User: The target is a DUF6984 family protein from Aureibaculum, possibly just one domain of it.

Target sequence: MKPIRDLTKEEIELTTYLLSLIPEFDVEIPKKAWTMDDEEMGSISFDLEGKAEFGEVLIQAEYEDTDGVTVLITLTEDKGGNLFELDFWKTDFTKLIEYPKPEKINQENDNN

Starting nanobody, numbered sequentially rather than by an antibody scheme: EVQLVESGGGLVQAGGSLRLSCVASGIDLEYSPNAWYRQPPGNERDWVATIMANYTIYADSVKGRFTVSRDNAKNTLYLQMNSLEPEDTATYYCWDHSGNIWGQGTLVTVSS

Modelled complex:
């Protein structure tokens, strides 16, 4: 059984900020989640029963961790329109050093 | 039977261009973040670029010179490399996030 827990203050702040960037998206943030086994990169799942299916990516963003490594953030919804995962991908596959505050988040699309 | 196969590497003069391809079988690239990484001789594997549903993101060292793209109908990831420098010499790998699977790599050698 997955260790279901309350969201941390930092997780609530980040998820709230990310949702604020999506026009007319009106979904309540779940109070509980479980930490995914992603080598301490900080990803969480809102699928408490393990029965939801991935639906769509809602928002993608990035920040630079304190070691200078880019971390990619993806917030997703399930097929029912509920939040599914808040995913972190640190590009060198090492653990997260600092959980991002909203002011560090960048959504700049790199059009080369 | 899930497989990623890179091609298009070779020897090129500084200032030249190459286009790398990564053909996927057994997994659909469209529904997952995909990335290019590179491993310079004698060094660790470094992140180069990521393509996600609505986003492309590049390492600072390649911004403005490299372009990642994906053809979902061909299930193929591309890396267009322009203005190549000797420091770009590496084995280039494609990676699929959902499958956590790597290709075998294609060698790019940039001569001065």

Where is the site?

Expert: It spans target strands carrying Q60, E62, L72, D87 and W89, nearby loops, and the tail from N106 to N112. All structures and binding outcomes here are computed estimates, and none has been measured.

User: The first variant has E to S at position 30, in CDR1, where the glutamate makes no lasting target contact. What is the net effect on binding?

Expert: None is predicted, so the starting design remains the current lead. Serine finds no partner either, suggesting this position lies outside the interface.

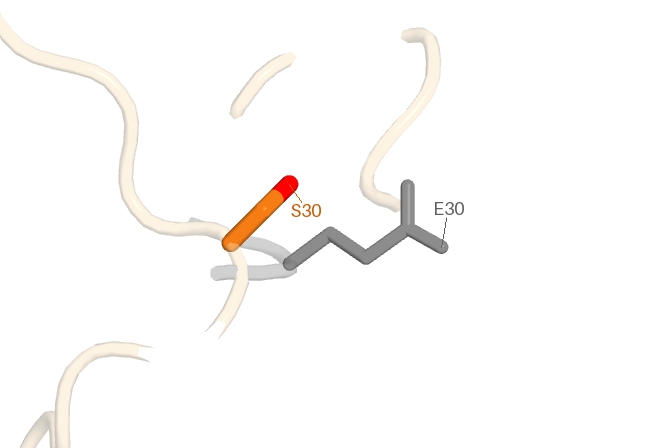
E to S at position 30, with no target residue close enough to draw; close-ups show old side chains gray, new ones orange and target residues blue. Dashes in these pictures mark polar contacts in a single prediction; the text goes by what most predictions agree on, which may be fewer bonds.

User: Next come Y to D at position 31 and H to R at position 97, in CDR3. Y31 has no stable partner, and H97 rests on target W89. Is binding better or worse?

Expert: Better, as modelled, and this becomes the current lead. R97 keeps W89, forms a salt bridge with target D87 and hydrogen-bonds to the F88 backbone, while D31 grazes target F54. Arginine plausibly suits an acid beside an aromatic ring, though either mutation could contribute.

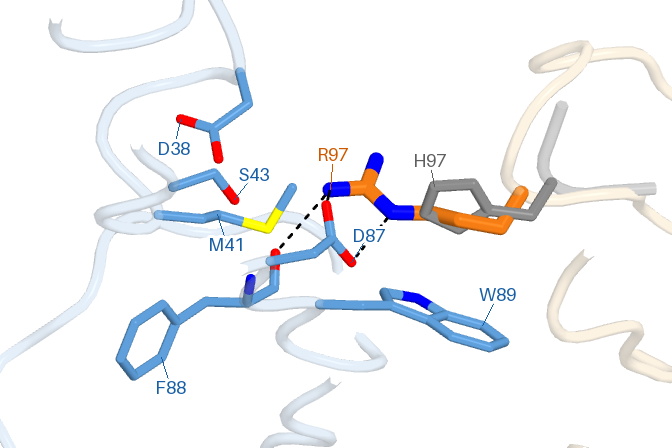
H to R at position 97, with target D87, F88 and W89.

User: Would you keep or drop D to E at position 31 with R to Y at position 97? The old residues make those F54, D87, F88 and W89 contacts.

Expert: Drop it; predicted binding suffers. Y97 still meets W89 and hydrogen-bonds to D87, but E31 has no lasting contact. A neutral hydrogen bond may be a poor substitute for the salt bridge.

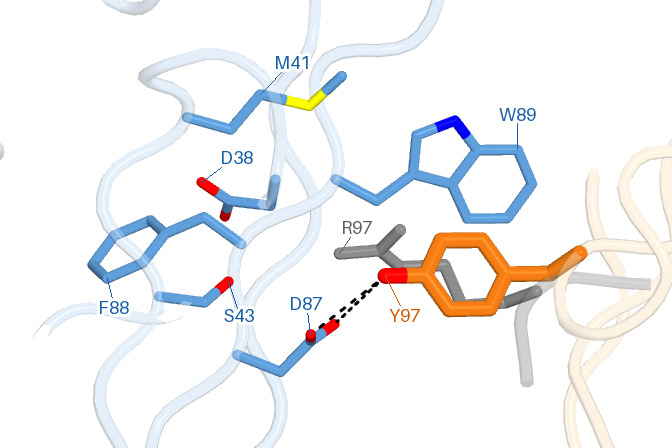
R to Y at position 97, with target D87, F88 and W89.

User: In CDR2, take Y to F at position 55 and Y to K at position 58. Y55 skims target Q60, Q107 and E108, and Y58 skims N111. Is affinity gained or lost?

Expert: It is predicted to rise, making this the current lead. F55 settles against target Q60, A61, E62, L72 and Q107, while K58 only brushes N111 and N112. Shedding the hydroxyl may let the ring sit closer, though neither mutation is tested alone.

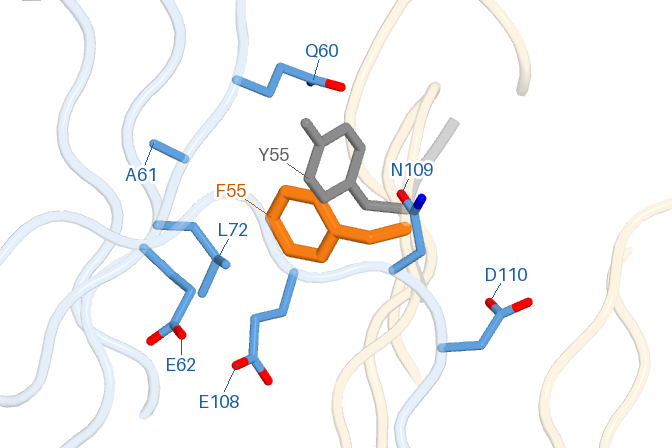
Y to F at position 55, with target Q60, A61, E62 and L72.

User: What is the net effect of T to H at position 50 with I to R at position 57? T50 touches target W89, and I57 touches E62.

Expert: A computed loss in binding. H50 contacts target L72 and W89, and R57 forms salt bridges with E62 and D110. However, binder F55 loses A61 and E62, and W47 loses T70, so the new charge pairs may come at the expense of packing.

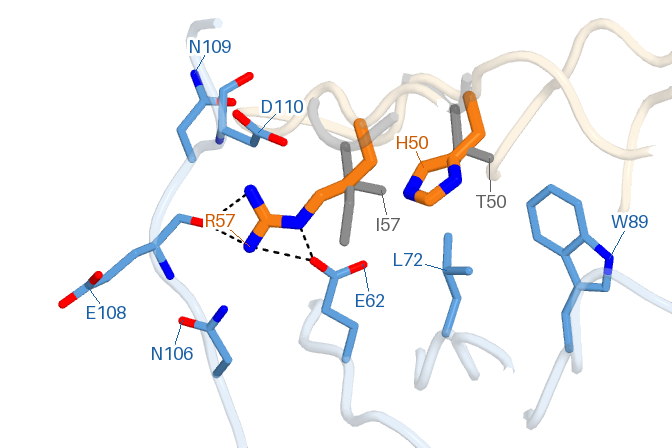
I to R at position 57 and T to H at position 50, with target E62, L72, W89 and D110.

User: Is binding better or worse with D to H at position 31 and P to K at position 33? D31 grazes target F54 and V57, and P33 lies against W89.

Expert: Much worse, by prediction. H31 has no stable partner, while K33 keeps W89, hydrogen-bonds to target T74 and pairs with D87. Binder M52 loses Q60 and L72, and the A53 backbone loses its hydrogen bond to Q60, hinting that CDR2 is dislodged.

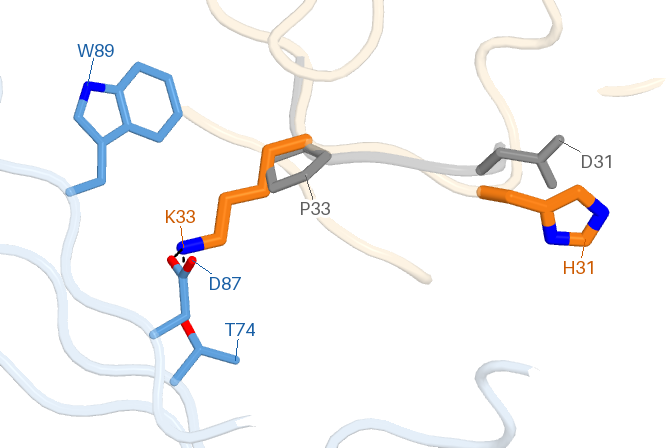
P to K at position 33 and D to H at position 31, with target T74, D87 and W89, the old binder overlaid on the new pose.

User: Would you keep A to T at position 35 with N to R at position 54? A35 sits against target W89, and N54 brushes Q60.

Expert: Drop it; modelled binding falls sharply. T35 still touches W89 and R54 pairs with target E56, but binder P33 loses W89, A53 loses Q60 and F55 loses A61. Either larger side chain could be unsettling its neighbors.

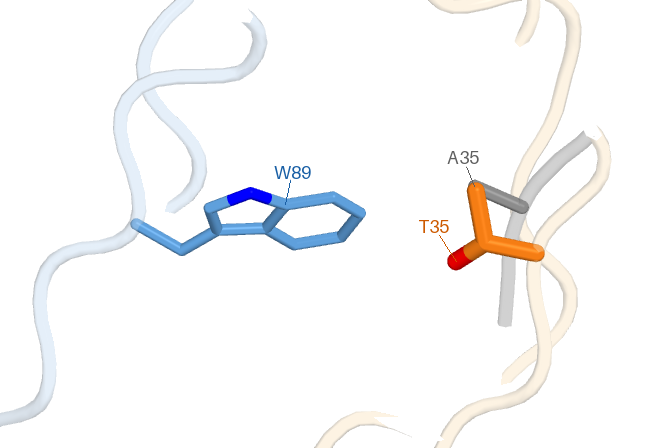
A to T at position 35, with target W89.

User: Does affinity rise or fall with A to M at position 35 and I to L at position 57? The old residues contact target W89 and E62, respectively.

Expert: Predicted affinity falls steeply. No reliable binding arrangement emerges, so contacts cannot explain the loss. Methionine crowding W89 is only a possibility.

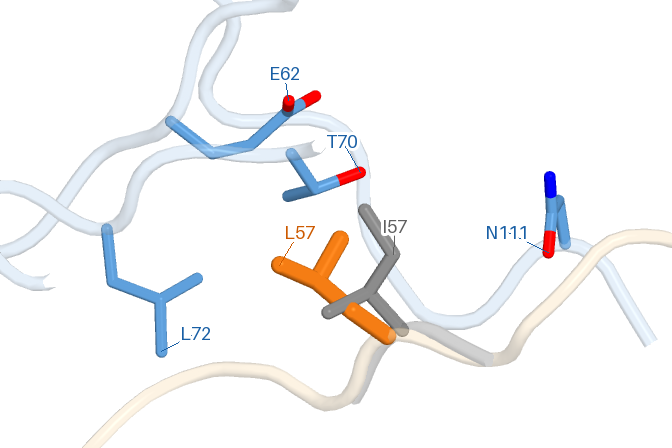
I to L at position 57, with target E62, T70 and L72.

User: Consider A to V at position 53 and R to M at position 97. The A53 backbone bonds to target Q60, while R97 engages D38, D87, F88 and W89. What is the net effect?

Expert: A large predicted loss. V53 leans on target V57, and M97 just grazes W89. Methionine has length but no charge, so losing the salt bridges to D38 and D87 is a likely cause.

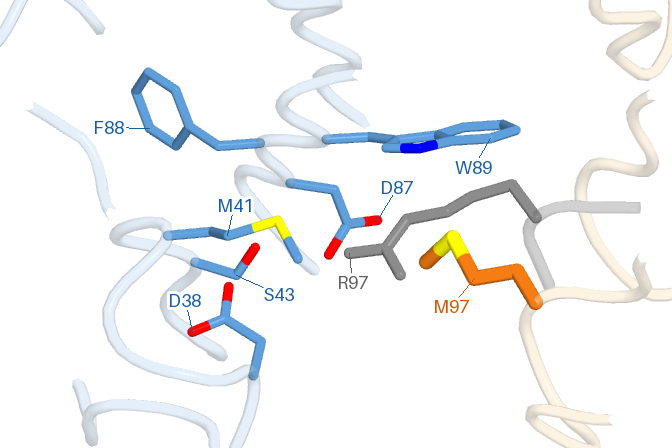
R to M at position 97, with target D38, D87, F88 and W89.

User: Is T to Q at position 56 with R to L at position 97 better or worse? T56 hydrogen-bonds to target D110, and R97 has the partners just described.

Expert: Far worse in the prediction. Neither new residue holds a contact, and the binder shifts, with its N54 and F55 meeting target F54. Both old polar residues may help fix its position.

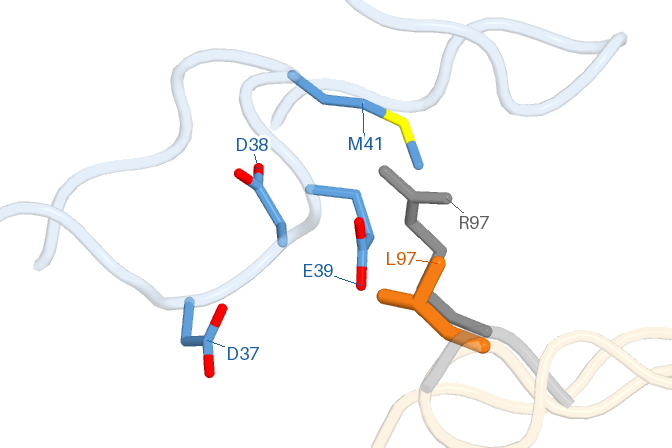
R to L at position 97, with target D37, D38, E39 and M41, the old binder overlaid on the new pose.

User: Keep or drop P to I at position 33 with F to K at position 55? P33 touches target W89, and F55 nestles among Q60, A61, E62, L72 and Q107.

Expert: Drop it; binding is expected to suffer badly. I33 retains W89, while K55 pairs with target E62, bonds to the E108 backbone and touches N109. These contacts probably cannot replace the ring's broad packing, although isoleucine may share the blame.

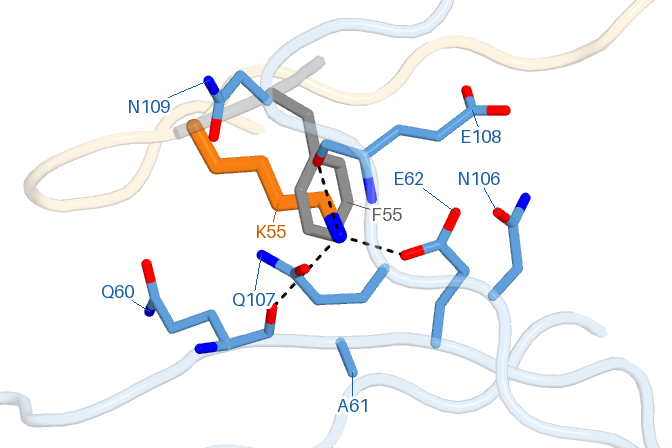
F to K at position 55, with target Q60, E62, E108 and N109.

User: Does P to S at position 33 with A to L at position 35 gain or lose affinity? Both old residues lie against target W89.

Expert: It loses a great deal, as computed. S33 hydrogen-bonds to target Q60, and L35 only skims L72 and W89. Binder Y37 and T50 also stop packing against W89, suggesting a disrupted fit around that ring.

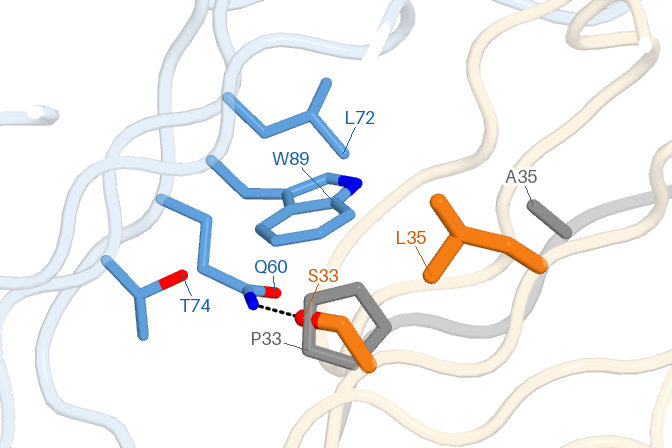
P to S at position 33 and A to L at position 35, with target Q60, L72 and W89.

User: What is the net effect of M to R at position 52 alone? M52 rests against target Q60 and L72.

Expert: A predicted loss. R52 touches target V57, hydrogen-bonds to T74 and pairs with D87, but the binder moves: A53 loses Q60, and F55 loses A61 and E62. In this setting, reaching D87 seems to pull CDR2 out of place.

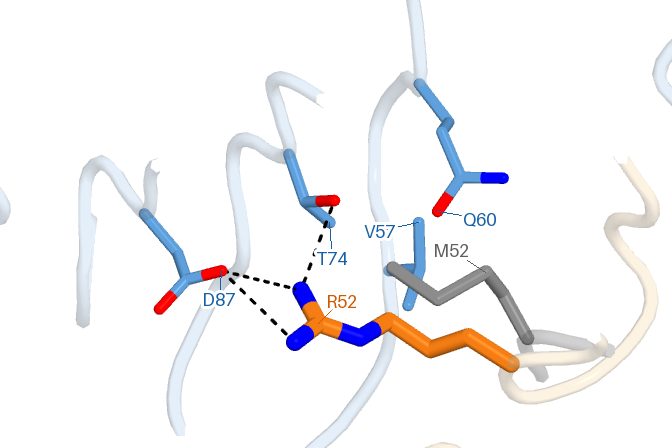
M to R at position 52, with target V57, Q60, T74 and D87, the old binder overlaid on the new pose.

User: Is binding better or worse with P to A at position 33 and A to L at position 35, both originally touching target W89?

Expert: Much worse, as modelled, with no dependable placement of the binder. Both variants carrying L35 fare badly, which hints at limited room there, though both also replace P33.

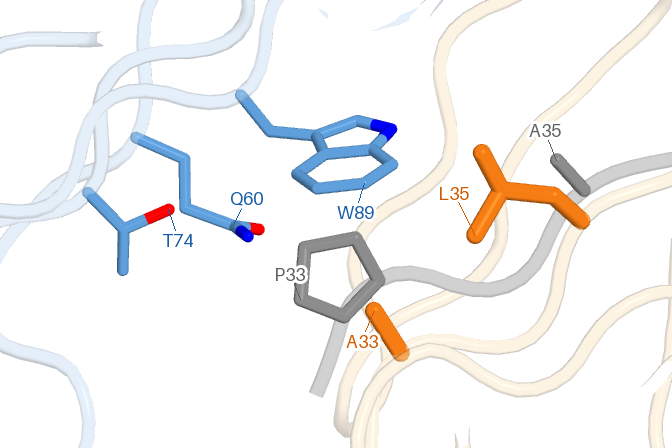
P to A at position 33 and A to L at position 35, with target Q60, T74 and W89.

User: Would you keep P to L at position 33 alone, again replacing the proline against target W89?

Expert: Keep it; predicted binding improves, and it becomes the current lead. L33 stays on W89, binder A53 gains target V57, and the N54 and T56 backbones bond to N109. Binder A35 and Y37 lose W89 contacts, yet leucine may seat the binder better overall.

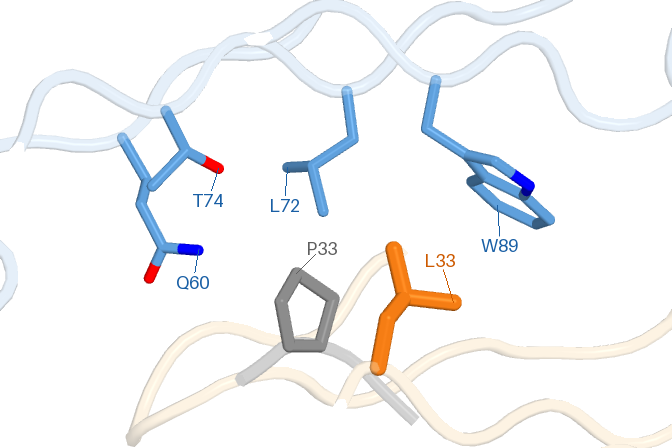
P to L at position 33, with target Q60, L72, T74 and W89.

User: Does M to R at position 52 with N to D at position 54 gain or lose affinity? M52 now touches target T74, and the N54 backbone bonds to N109.

Expert: It gains predicted affinity and becomes the current lead. R52 keeps T74, pairs with target D87 and bonds to Q60 through its backbone, while the D54 backbone bonds to N109 and N111. Since this arginine hurt earlier, L33, D54 or both may let it reach D87 without displacing CDR2.

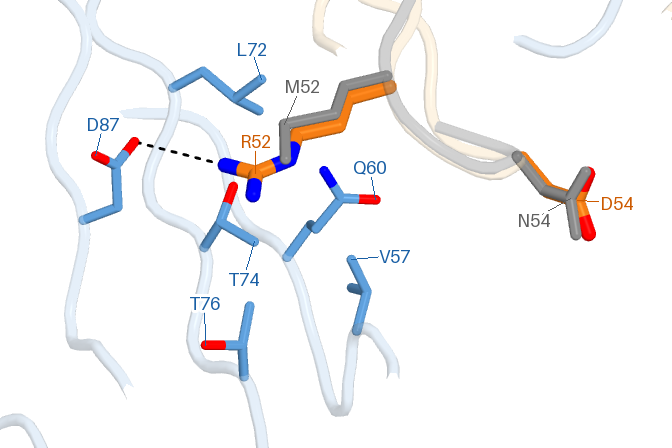
M to R at position 52 and N to D at position 54, with target Q60, T74 and D87.

User: What is the net effect of T to L at position 50 with F to K at position 55? T50 touches target W89, and F55 contacts Q60, A61, L72 and Q107 through N109.

Expert: A large computed loss. The binder shifts, with L50 on target L72 and K55 on V57, and CDR2 loses backbone bonds to Q60 and N109. Both variants with K55 fare badly, consistent with the ring bracing this loop.

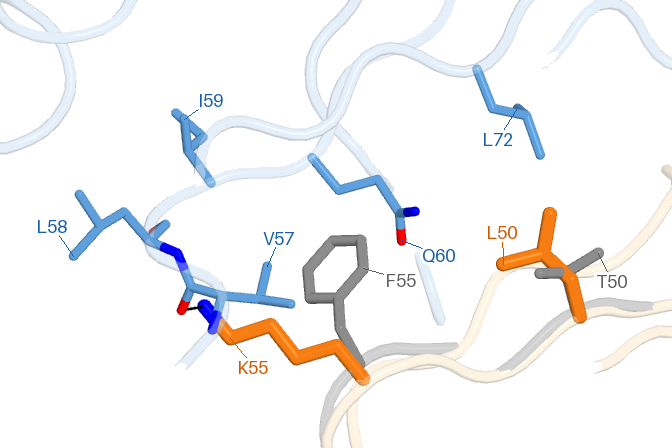
F to K at position 55 and T to L at position 50, with target V57, Q60 and L72, the old binder overlaid on the new pose.

User: Is binding better or worse with D to K at position 31 and A to G at position 35? D31 lies against target F54, and A35 grazes W89.

Expert: Far worse, by prediction. Neither replacement keeps a target contact, and binder R52 and D54 lose their backbone bonds to Q60 and N109. Charge reversal or glycine's flexibility could be responsible; the contacts do not say which.

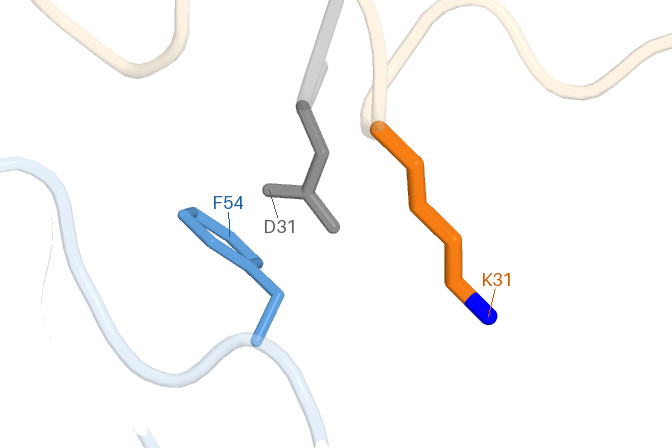
D to K at position 31, with target F54.

User: Which design is best overall?

Expert: The one carrying D31, L33, R52, D54, F55, K58 and R97. It is predicted to bind far better than the start, with a confidently modelled interface.

Final sequence: EVQLVESGGGLVQAGGSLRLSCVASGIDLEDSLNAWYRQPPGNERDWVATIRADFTIKADSVKGRFTVSRDNAKNTLYLQMNSLEPEDTATYYCWDRSGNIWGQGTLVTVSS

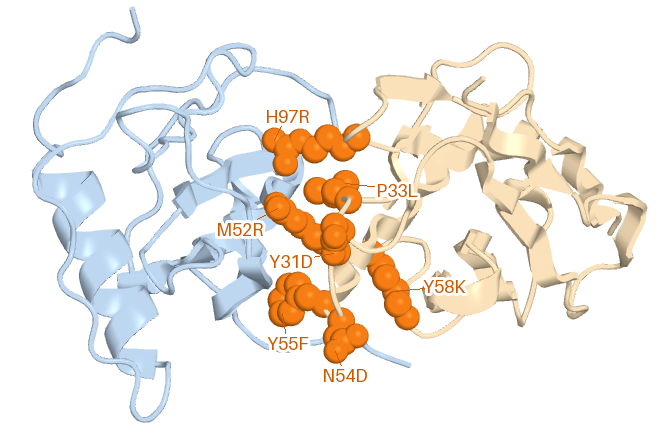
The final complex, with the target pale blue, the binder pale orange and side chains that differ from the start as orange spheres.

User: What does this target want from a binder?

Expert: The predictions favor nonpolar and aromatic cover for target W89, L72 and F93, supplied by binder L33, Y37, T50, I57, W95 and W102, with W47 against target T70 and T91. They favor arginine at binder position 97 to pair with target D87, and another at 52 when L33 and D54 accompany it. They also favor phenylalanine at 55 between strand and tail, with binder D54, T56 and K58 holding target N109 to N111.

They disfavor uncharged residues at 97, lysine at 55, and replacing A35 or D31, although that evidence comes from paired mutations. Above all, they argue against new salt bridges that cost the existing packing or the CDR2 backbone bonds.